The binder covers a mostly helical surface of a YfiR family protein, where aromatic and aliphatic side chains lie among polar and charged ones, with a short stretch of strand alongside. The binder is a nanobody and reaches this surface with its three loops, CDR1, CDR2 and CDR3. Every structure and outcome here is computed, and none comes from a binding experiment.

Target sequence: MKRMLWLLLVGCLATSLRAGTDEHSLKVAYLYNFIQFTQWPTMPADQAFQLCVLGSTPLDTALDGLEGKQVLNGMRIKVRHILPKDVDTCHALYVDDSQRKLAEQVLTRLSNAPVLTVTDADGLADRGAMIEIRKRDLKLGFEVNLAQAKRAKLNFSSRMLKLALFVSE

Starting nanobody: EVQLVESGGGLVQPGGSLRLSCAASDYKFRFMNVGWYRQAPGKGREFVAAIIIGFGTEYADSVKGRFTISRDNSKNTVYLQMNSLRAEDTAVYYCAAYDFTKPSEDYWGQGTQVTVSS

The predicted pose of the binder on its target:
């Protein structure tokens, strides 16, 4: 009886704190995998992969965990927290919902640039983001703006497109 | 640090089945890409199967239709169900995991031996 009561109390307290960090871990895993399933038109062999984050976000600790990880035939990720003026220097840009106010400015600036834009902000795929992470029934999915990816000359694997909840164009 | 422990290997006749388990020490295992690899004597390590977060499962051509990878998050464990085993499946099987939230290297288990022989 004491062992069961102790386990139940611990389980209840941990569940609430884990929900937020579980979501962050899952988003970062999706972001890493989106990079792996994307092809850029030109990629310098001796350059680090520039993963940019617009401003400061609740995901920053989890995103910083990607620093130095290998992608795309051995390139190493460099995580950069940047201002809107620097987004053209990125290979990928993460736009968190907390930065929604700046998002349209940034997405307009990047309209033809070969920068993979990934967001969890609702509705930004319609505003030029290429991938929008969505929450569906306590798990994550994603939507793809394929028209925007084509304008930027980014190619997504057929496997990514098959798994998307929705592909526009 | 994540520790991976494989189990379920053994000696089996051709056409038989085994289920390998990869148990992890860290709850965050459920947010990692997890794969099975194998190495036969005198050969390099080869990919067998993987669970890719958000992208489902992937299999080597040599095992498609015979092997099934699955995950049970309540047990912090990934399984490899191996059916219709053949002599060429004889190898040490390794579990590997990739943690996206830390700048640490990939995690590998110590391996479990699978021997298919009459």
């Amino acid at each position: 009886m004491k062992r069961m009561l102790w386990l139940l109390l611990v389980g209840c307290l941990a569940t609430s704190l884990r929900a937020g960090t579980d979501e962050h871990s899952l988003k970062v895993a999706y972001l890493y995998n989106f990079i792996q399933f994307t092809q850029w038109p030109t990629m310098p062999a001796d350059q680090a992969f520039q993963l940019c984050v617009l401003g400061s976000t609740p995901l920053d600790t989890a995103l910083d965990g990607l620093e130095g990880k290998q992608v795309l035939n051995g390139m190493r990720i460099k995580v950069r927290h940047i201002l809107p003026k620097d987004v053209d220097t990125c290979h990928a840009l993460y736009v968190d919902d907390s930065q929604r106010k700046l998002a349209e400015q940034v997405l307009t600036r990047l309209s033809n640039a070969p920068v993979l834009t990934v967001t969890d902000a609702d509705g930004l795929a319609d505003r030029g983001a290429m991938i929008e992470i969505r929450k569906r029934d306590l798990k994550l999915g994603f939507e793809v703006n394929l028209a925007q990816a084509k304008r930027a000359k980014l190619n997504f694997s057929s496997r990514m497109l098959k798994l998307a909840l929705f592909v526009s164009e | 640090e994540v520790q991976l422990v494989e189990s379920g290997g053994g000696l089996v006749q051709p056409g038989g089945s085994l289920r390998l388990s990869c148990a992890a020490s860290d709850y965050k295992f459920r947010f990692m890409n997890v794969g099975w690899y194998r190495q036969a004597p005198g050969k390099g390590r080869e990919f067998v199967a993987a669970i890719i977060i958000g992208f489902g499962t992937e299999y080597a051509d040599s095992v498609k239709g015979r092997f099934t990878i699955s995950r049970d998050n309540s047990k912090n464990t990934v399984y490899l169900q191996m059916n219709s085993l053949r002599a060429e499946d004889t190898a040490v099987y390794y579990c590997a995991a990739y943690d996206f939230t830390k700048p640490s290297e990939d995690y590998w288990g110590q391996g479990t031996q699978v021997t298919v022989s009459s």

Residues are numbered sequentially along each chain, without an antibody numbering scheme. Each trial makes one or more replacements in the baseline, the best design so far, and is compared with it.

Trial 1 makes the replacement F55I in CDR2 and comes out far behind in the prediction. In the baseline, the binder's Phe55 rests against target residues Asn33, Phe34, Phe37, Met160 and Leu163, and has a backbone hydrogen bond to the target's Arg159. With isoleucine, the nanobody cannot be placed reliably. Hydrophobicity alone seems insufficient, perhaps because a smaller, branched side chain cannot cover this patch as a flat ring does.

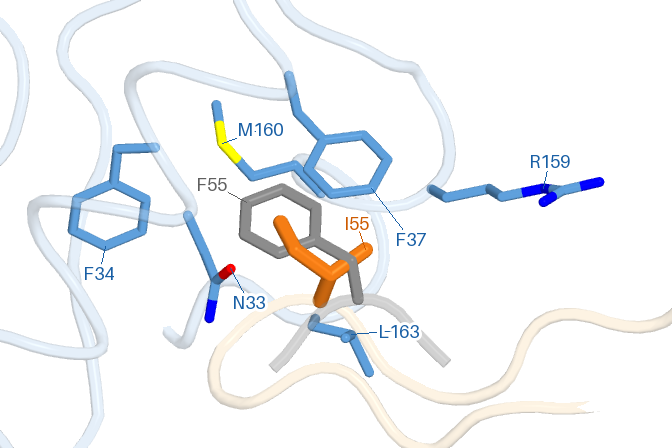
F55I is shown with the old side chain in gray, the new one in orange, and target residues Asn33, Phe34, Phe37, Arg159, Met160 and Leu163 in blue. Here and below, any dashes link polar atoms that lie close in one sampled model; the discussion ignores those that don't recur across predictions.

Trial 2, F31L in CDR1, is inferior by the score. The binder's Phe31 lies against Asp22, Ser25 and Leu26 of the target, and leucine keeps all but Ser25. Nearby, the binder's Tyr27 loses its hydrogen bond and packing with the target's Asp22, which gains a salt bridge from the binder's Arg30. The new charge pair apparently does not repay these losses, and Phe31 stays.

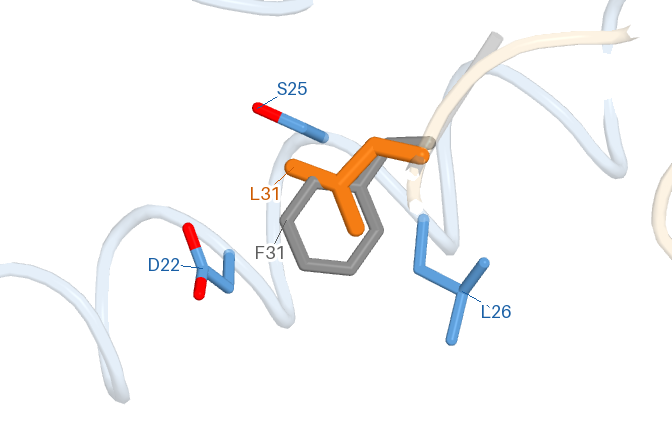
F31L is shown beside target residues Asp22, Ser25 and Leu26.

Trial 3 combines G56F in CDR2 with D99G and P103T in CDR3, and the result is far inferior by the score. In the baseline binder, Gly56 only grazes the target's Arg159, Asp99 makes a backbone hydrogen bond to its Lys69, and Pro103 sits against its Gly65. The variant has no dependable position on the target. Exchanging glycines and prolines alters which backbone shapes are accessible, so the loops may be disturbed, but no single replacement can be blamed.

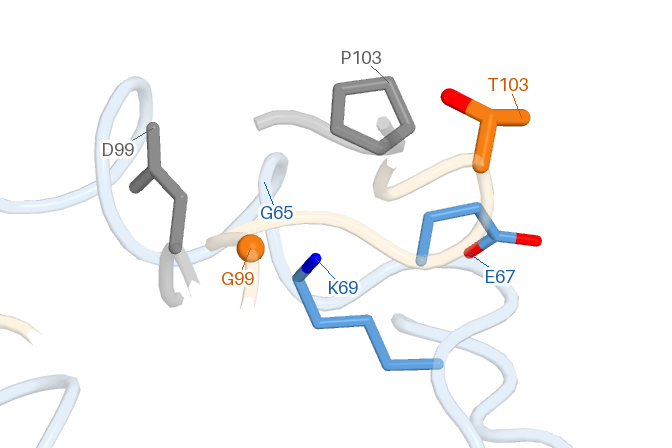
P103T and D99G are overlaid on the baseline pose near target residues Gly65, Glu67 and Lys69.

With N33Q in CDR1 and F55W and G56N in CDR2, trial 4 comes out far behind in the prediction. The binder's Asn33 originally forms a hydrogen bond with the target residue that is also Asn33, while binder positions 55 and 56 face the hydrophobic patch and its edge. How the variant sits is uncertain. Glutamine may overreach the hydrogen bond, tryptophan may crowd the patch, or the loop may need its glycine.

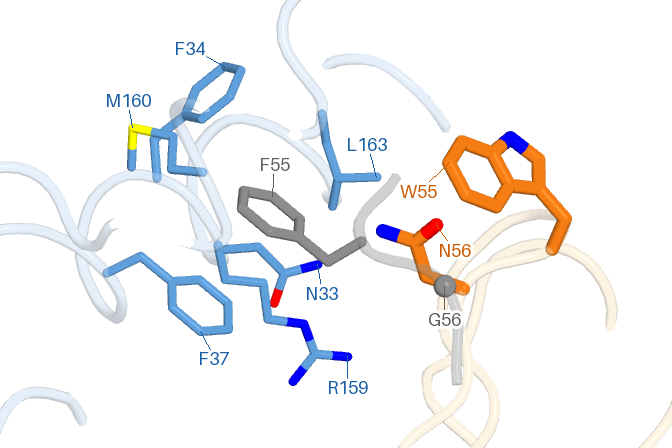
F55W and G56N are overlaid on the baseline pose among target residues Asn33, Phe34, Phe37, Arg159, Met160 and Leu163.

Trial 5 introduces F100A in CDR3 and is far inferior by the score. The ring of the binder's Phe100 contacts Ala29, Tyr32 and Leu66 of the target. Cutting it back to a methyl group leaves no trustworthy model of the complex. With the rest of this loop unchanged, probably nothing makes up for the lost nonpolar contact.

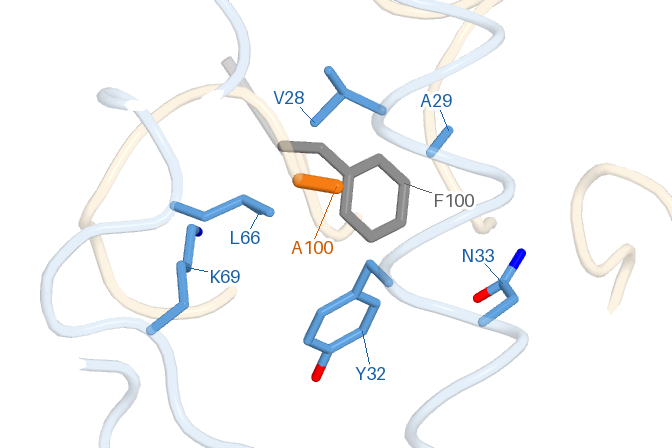
F100A is shown with surrounding target residues, including Ala29, Tyr32 and Leu66.

In trial 6, the CDR2 replacements I52V and E58Q put the design far behind in the prediction. The binder's Ile52 originally touches the target's Asn33 and Phe37, and the binder's Glu58 lies along the target's Arg159 in a salt bridge. Valine is a carbon shorter, and glutamine has no charge to pair with arginine. Either loss could explain why the variant finds no clear placement.

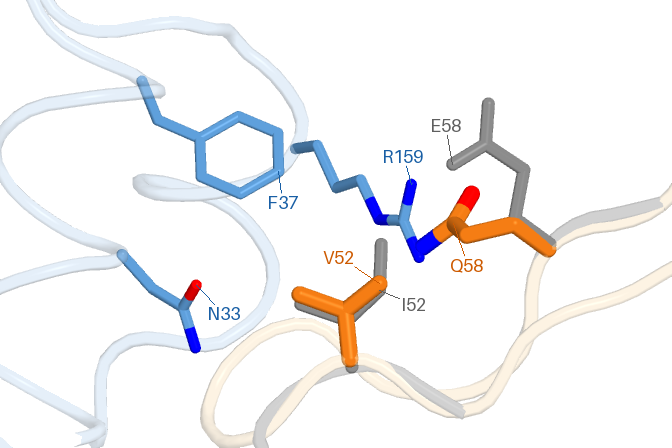
E58Q and I52V are overlaid on the baseline pose beside target residues Asn33, Phe37 and Arg159.

Trial 7 joins F31G in CDR1 to F100L and P103I in CDR3, and by the score it is far inferior. The binder gives up the ring facing the target's Asp22, Ser25 and Leu26, the ring facing its Ala29, Tyr32 and Leu66, and the proline beside its Gly65. The new contacts cannot be assigned with confidence. Altered packing in both loops is a plausible cause, although the share of each replacement is unknown.

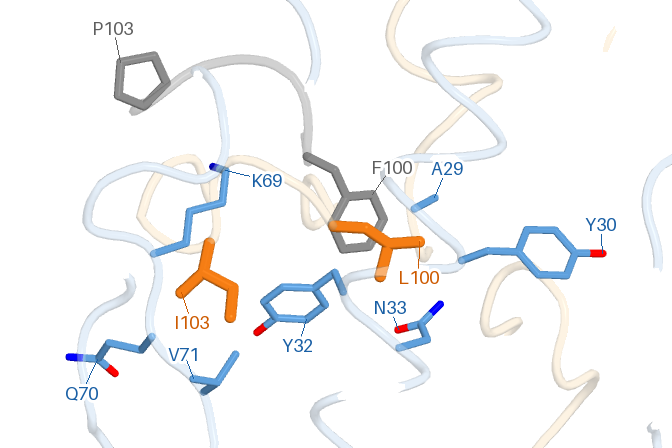
F100L and P103I are overlaid on the baseline pose near target residues including Ala29, Tyr32 and Lys69.

Trial 8, F55Q, comes out far behind in the prediction. A polar amide replaces the CDR2 ring that lies against the target's Phe34, Phe37, Met160 and Leu163, and no reliable pose emerges. Glutamine is poorly suited to such nonpolar neighbors. Together with F55I, this suggests that the site depends on both the shape and the hydrophobicity of phenylalanine.

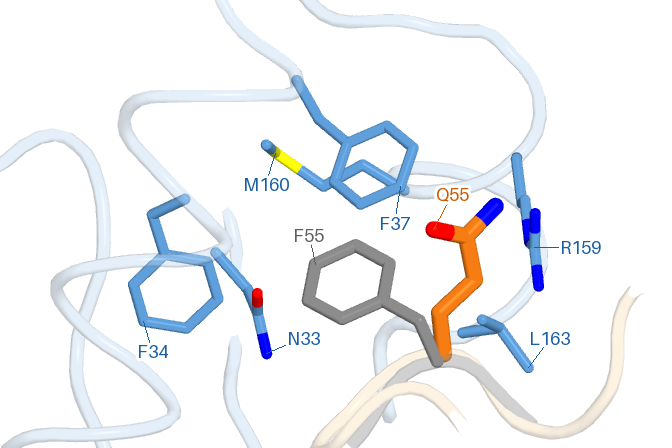
F55Q is overlaid on the baseline pose among target residues Asn33, Phe34, Phe37, Arg159, Met160 and Leu163.

Pairing F55A with F100L in trial 9 gives a design far inferior by the score. CDR2 loses its ring beside the target's Phe34 and Phe37, CDR3 loses its ring beside the target's Tyr32, and the placement becomes uncertain. Given the other results at binder position 55, alanine there could be enough to explain the outcome, so little is learned about the leucine.

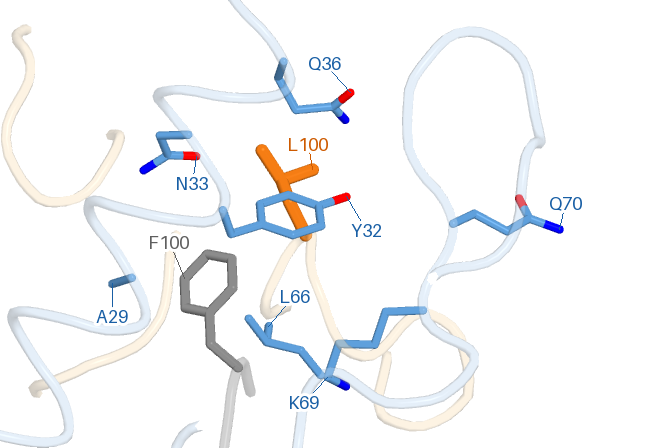
F100L is overlaid on the baseline pose near target residues including Ala29, Tyr32, Leu66 and Lys69.

Trial 10 makes I53L in CDR2 and Y98E in CDR3, and comes out behind in the prediction. The binder's Ile53 originally nestles against the target's Ala29 and Tyr30, with a backbone hydrogen bond to the target's Asn33. The binder's Tyr98 leans on the target's Tyr32 and Lys69. The variant's pose is too doubtful to show whether the shifted branch of leucine or the exchange of a ring for a charge is responsible.

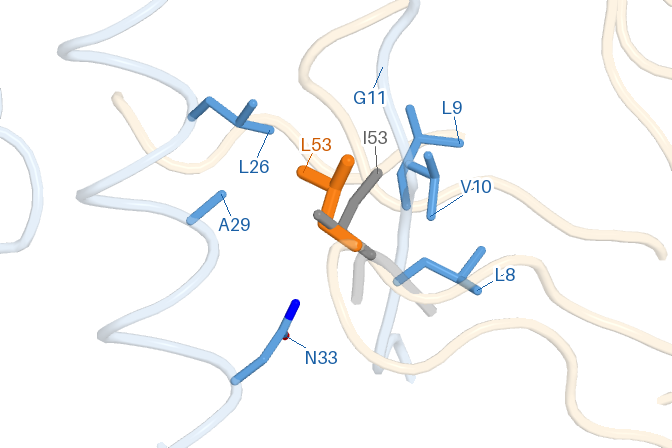
I53L is shown with target residues including Leu26, Ala29 and Asn33.

Trial 11, I53V with F100L, is far inferior by the score. Both original binder residues touch the target's Ala29, one from CDR2 and the other from CDR3. The replacements remain hydrophobic but are smaller, so they may loosen the fit around this helix, although there is no convincing pose to confirm it. The starting design remains the baseline.

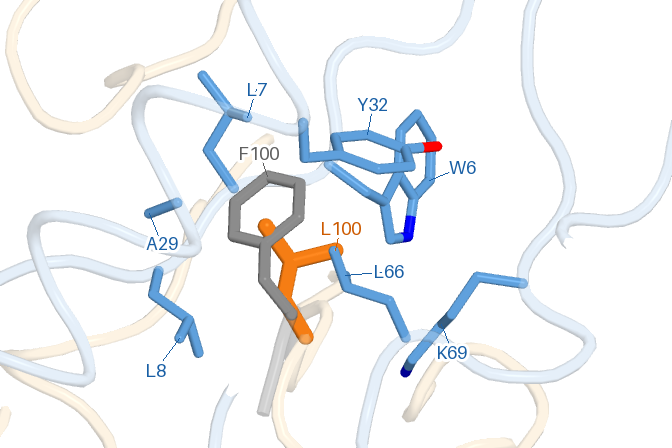
F100L is shown with target residues including Ala29, Tyr32, Leu66 and Lys69.

Trial 12 makes the replacement D99S in CDR3 and comes out ahead in the prediction. Serine keeps the backbone hydrogen bond to the target's Lys69. Further along the loop, the binder's Ser104 gains a hydrogen bond to the backbone of the target's Gly65, while the binder's Lys102 loses its backbone hydrogen bond to Lys69. This exchange does not clearly explain the gain, though a small neutral residue may let the loop settle differently. D99S enters the baseline.

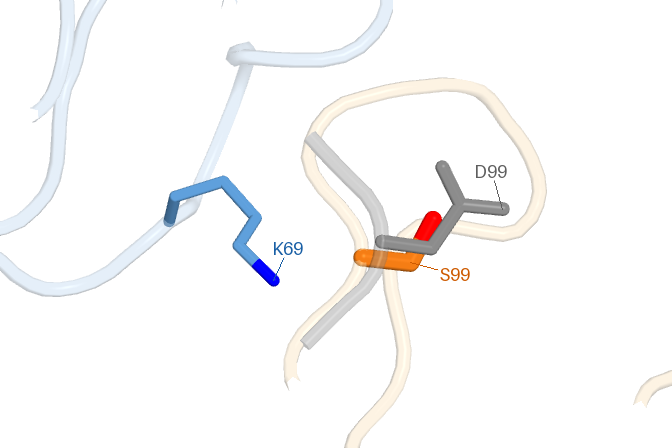
D99S is shown beside the target's Lys69.

With K28T in CDR1 and Y98E in CDR3, trial 13 is superior by the score. Binder position 28 has no persistent contact with the target before or after. In the current baseline, the binder's Tyr98 lies against the target's Tyr32 and Lys69, and forms hydrogen bonds with Tyr32 and the backbone of the target's Gln70. Glutamate gives up the Gln70 bond, keeps the other contacts and adds a salt bridge to Lys69.

Elsewhere in the binder, Phe100 now reaches the target's Lys69 and Lys102 meets its Gly65, while Thr101 leaves its Ser25. The salt bridge is a plausible source of the gain, but K28T may contribute. Since Y98E also appears in trial 10, that setback may reflect I53L or the different baseline. K28T and Y98E are both carried forward.

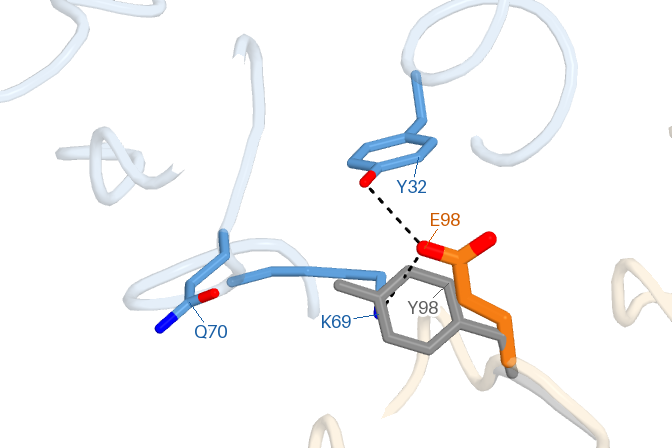
Y98E is shown beside target residues Tyr32, Lys69 and Gln70.

Trial 14 combines I53L with S99D and comes out far behind in the prediction. The first replacement reshapes the side chain against the target's Ala29 and Tyr30, and the second restores aspartate where the binder's backbone bonds to the target's Lys69. The complex is no longer modelled with confidence. Leucine may fit poorly, consistent with trial 10, but undoing D99S also puts a negative charge next to the binder's Glu98. Neither replacement is kept.

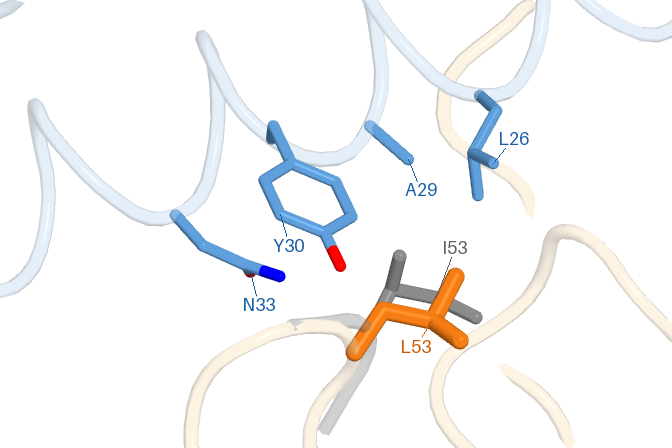
I53L is shown beside target residues Leu26, Ala29, Tyr30 and Asn33.

Trial 15 introduces F100A, T101V and P103A, all in CDR3, and is superior by the score. The binder's Ala100 still touches the target's Ala29 and Tyr32 but no longer reaches its Leu66 or Lys69. Where the binder's Thr101 only brushes the target's Gly65, valine settles against its Ser25, Val28 and Ala29. The binder's Pro103 has no lasting contact in this baseline, whereas alanine lies against the target's Lys69 and forms a hydrogen bond with its Gly65, backbone to backbone. Some packing is lost, between the binder's Phe55 and the target's Arg159, and between the binder's Glu98 and Ser104 and the target's Lys69.

The contrast with trial 5 shows that a replacement must be judged in its setting. Valine may supply nonpolar contact that offsets the missing ring, and replacing proline frees the backbone and gives it an amide hydrogen. The earlier changes at binder positions 98 and 99 may also matter, so the credit belongs to the combination, which is kept.

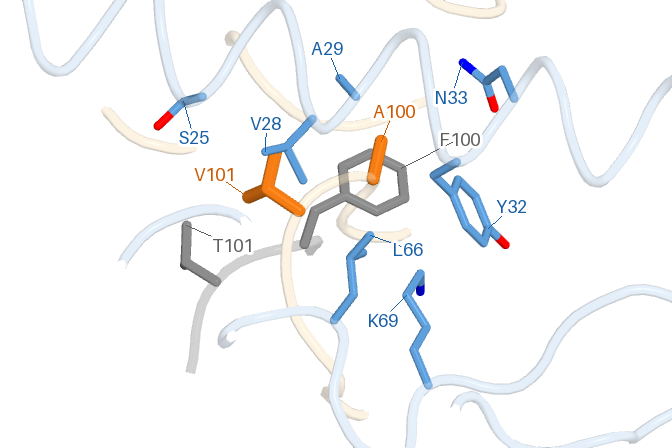
F100A and T101V are shown among target residues Ser25, Val28, Ala29, Tyr32, Asn33, Leu66 and Lys69.

The design from trial 15 is the best overall and comes out far ahead of the starting nanobody in the prediction. It carries K28T, Y98E, D99S, F100A, T101V and P103A.

Final nanobody: EVQLVESGGGLVQPGGSLRLSCAASDYTFRFMNVGWYRQAPGKGREFVAAIIIGFGTEYADSVKGRFTISRDNSKNTVYLQMNSLRAEDTAVYYCAAESAVKASEDYWGQGTQVTVSS

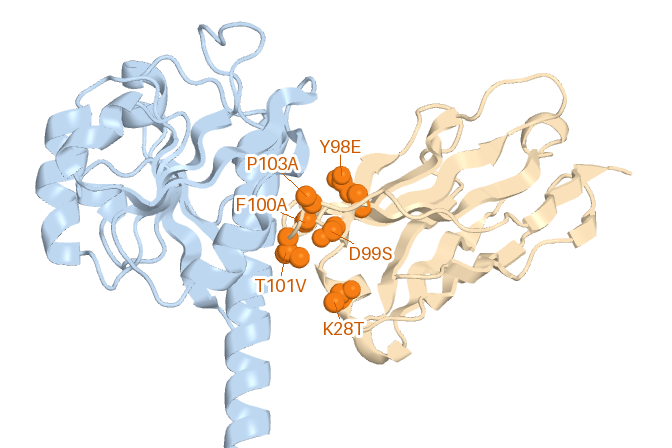
The whole final complex is shown with the target in pale blue, the binder in pale orange, and the side chains that differ from the start as orange spheres.

Against this target, the predictions favor a binder that preserves CDR2. Its Phe55 covers the patch formed by the target's Phe34, Phe37, Met160 and Leu163, and isoleucine or glutamine there is enough to cause a large predicted loss. The binder's Ile52 and Ile53 add hydrophobic packing, its Glu58 pairs with the target's Arg159, and its Asn33 in CDR1 supplies a hydrogen bond, although these are changed only in combinations. Also in CDR1, phenylalanine is favored over leucine at position 31, with the untested Tyr27 contacting the target's Arg18 and Asp22.

In CDR3, the predictions favor neutral serine at 99 and, as parts of combinations, glutamate at 98 near the target's Tyr32, and small nonpolar residues at 100, 101 and 103 that meet the target's helix around Ala29 and its backbone at Gly65. The final model retains the hydrogen bond from the binder's Glu98 to the target's Tyr32, while the salt bridge to Lys69 is less certain to persist. The predictions argue against replacing the binder's Phe55, disturbing its CDR2 neighbors, or removing the ring at position 100 without compensating changes in the loop.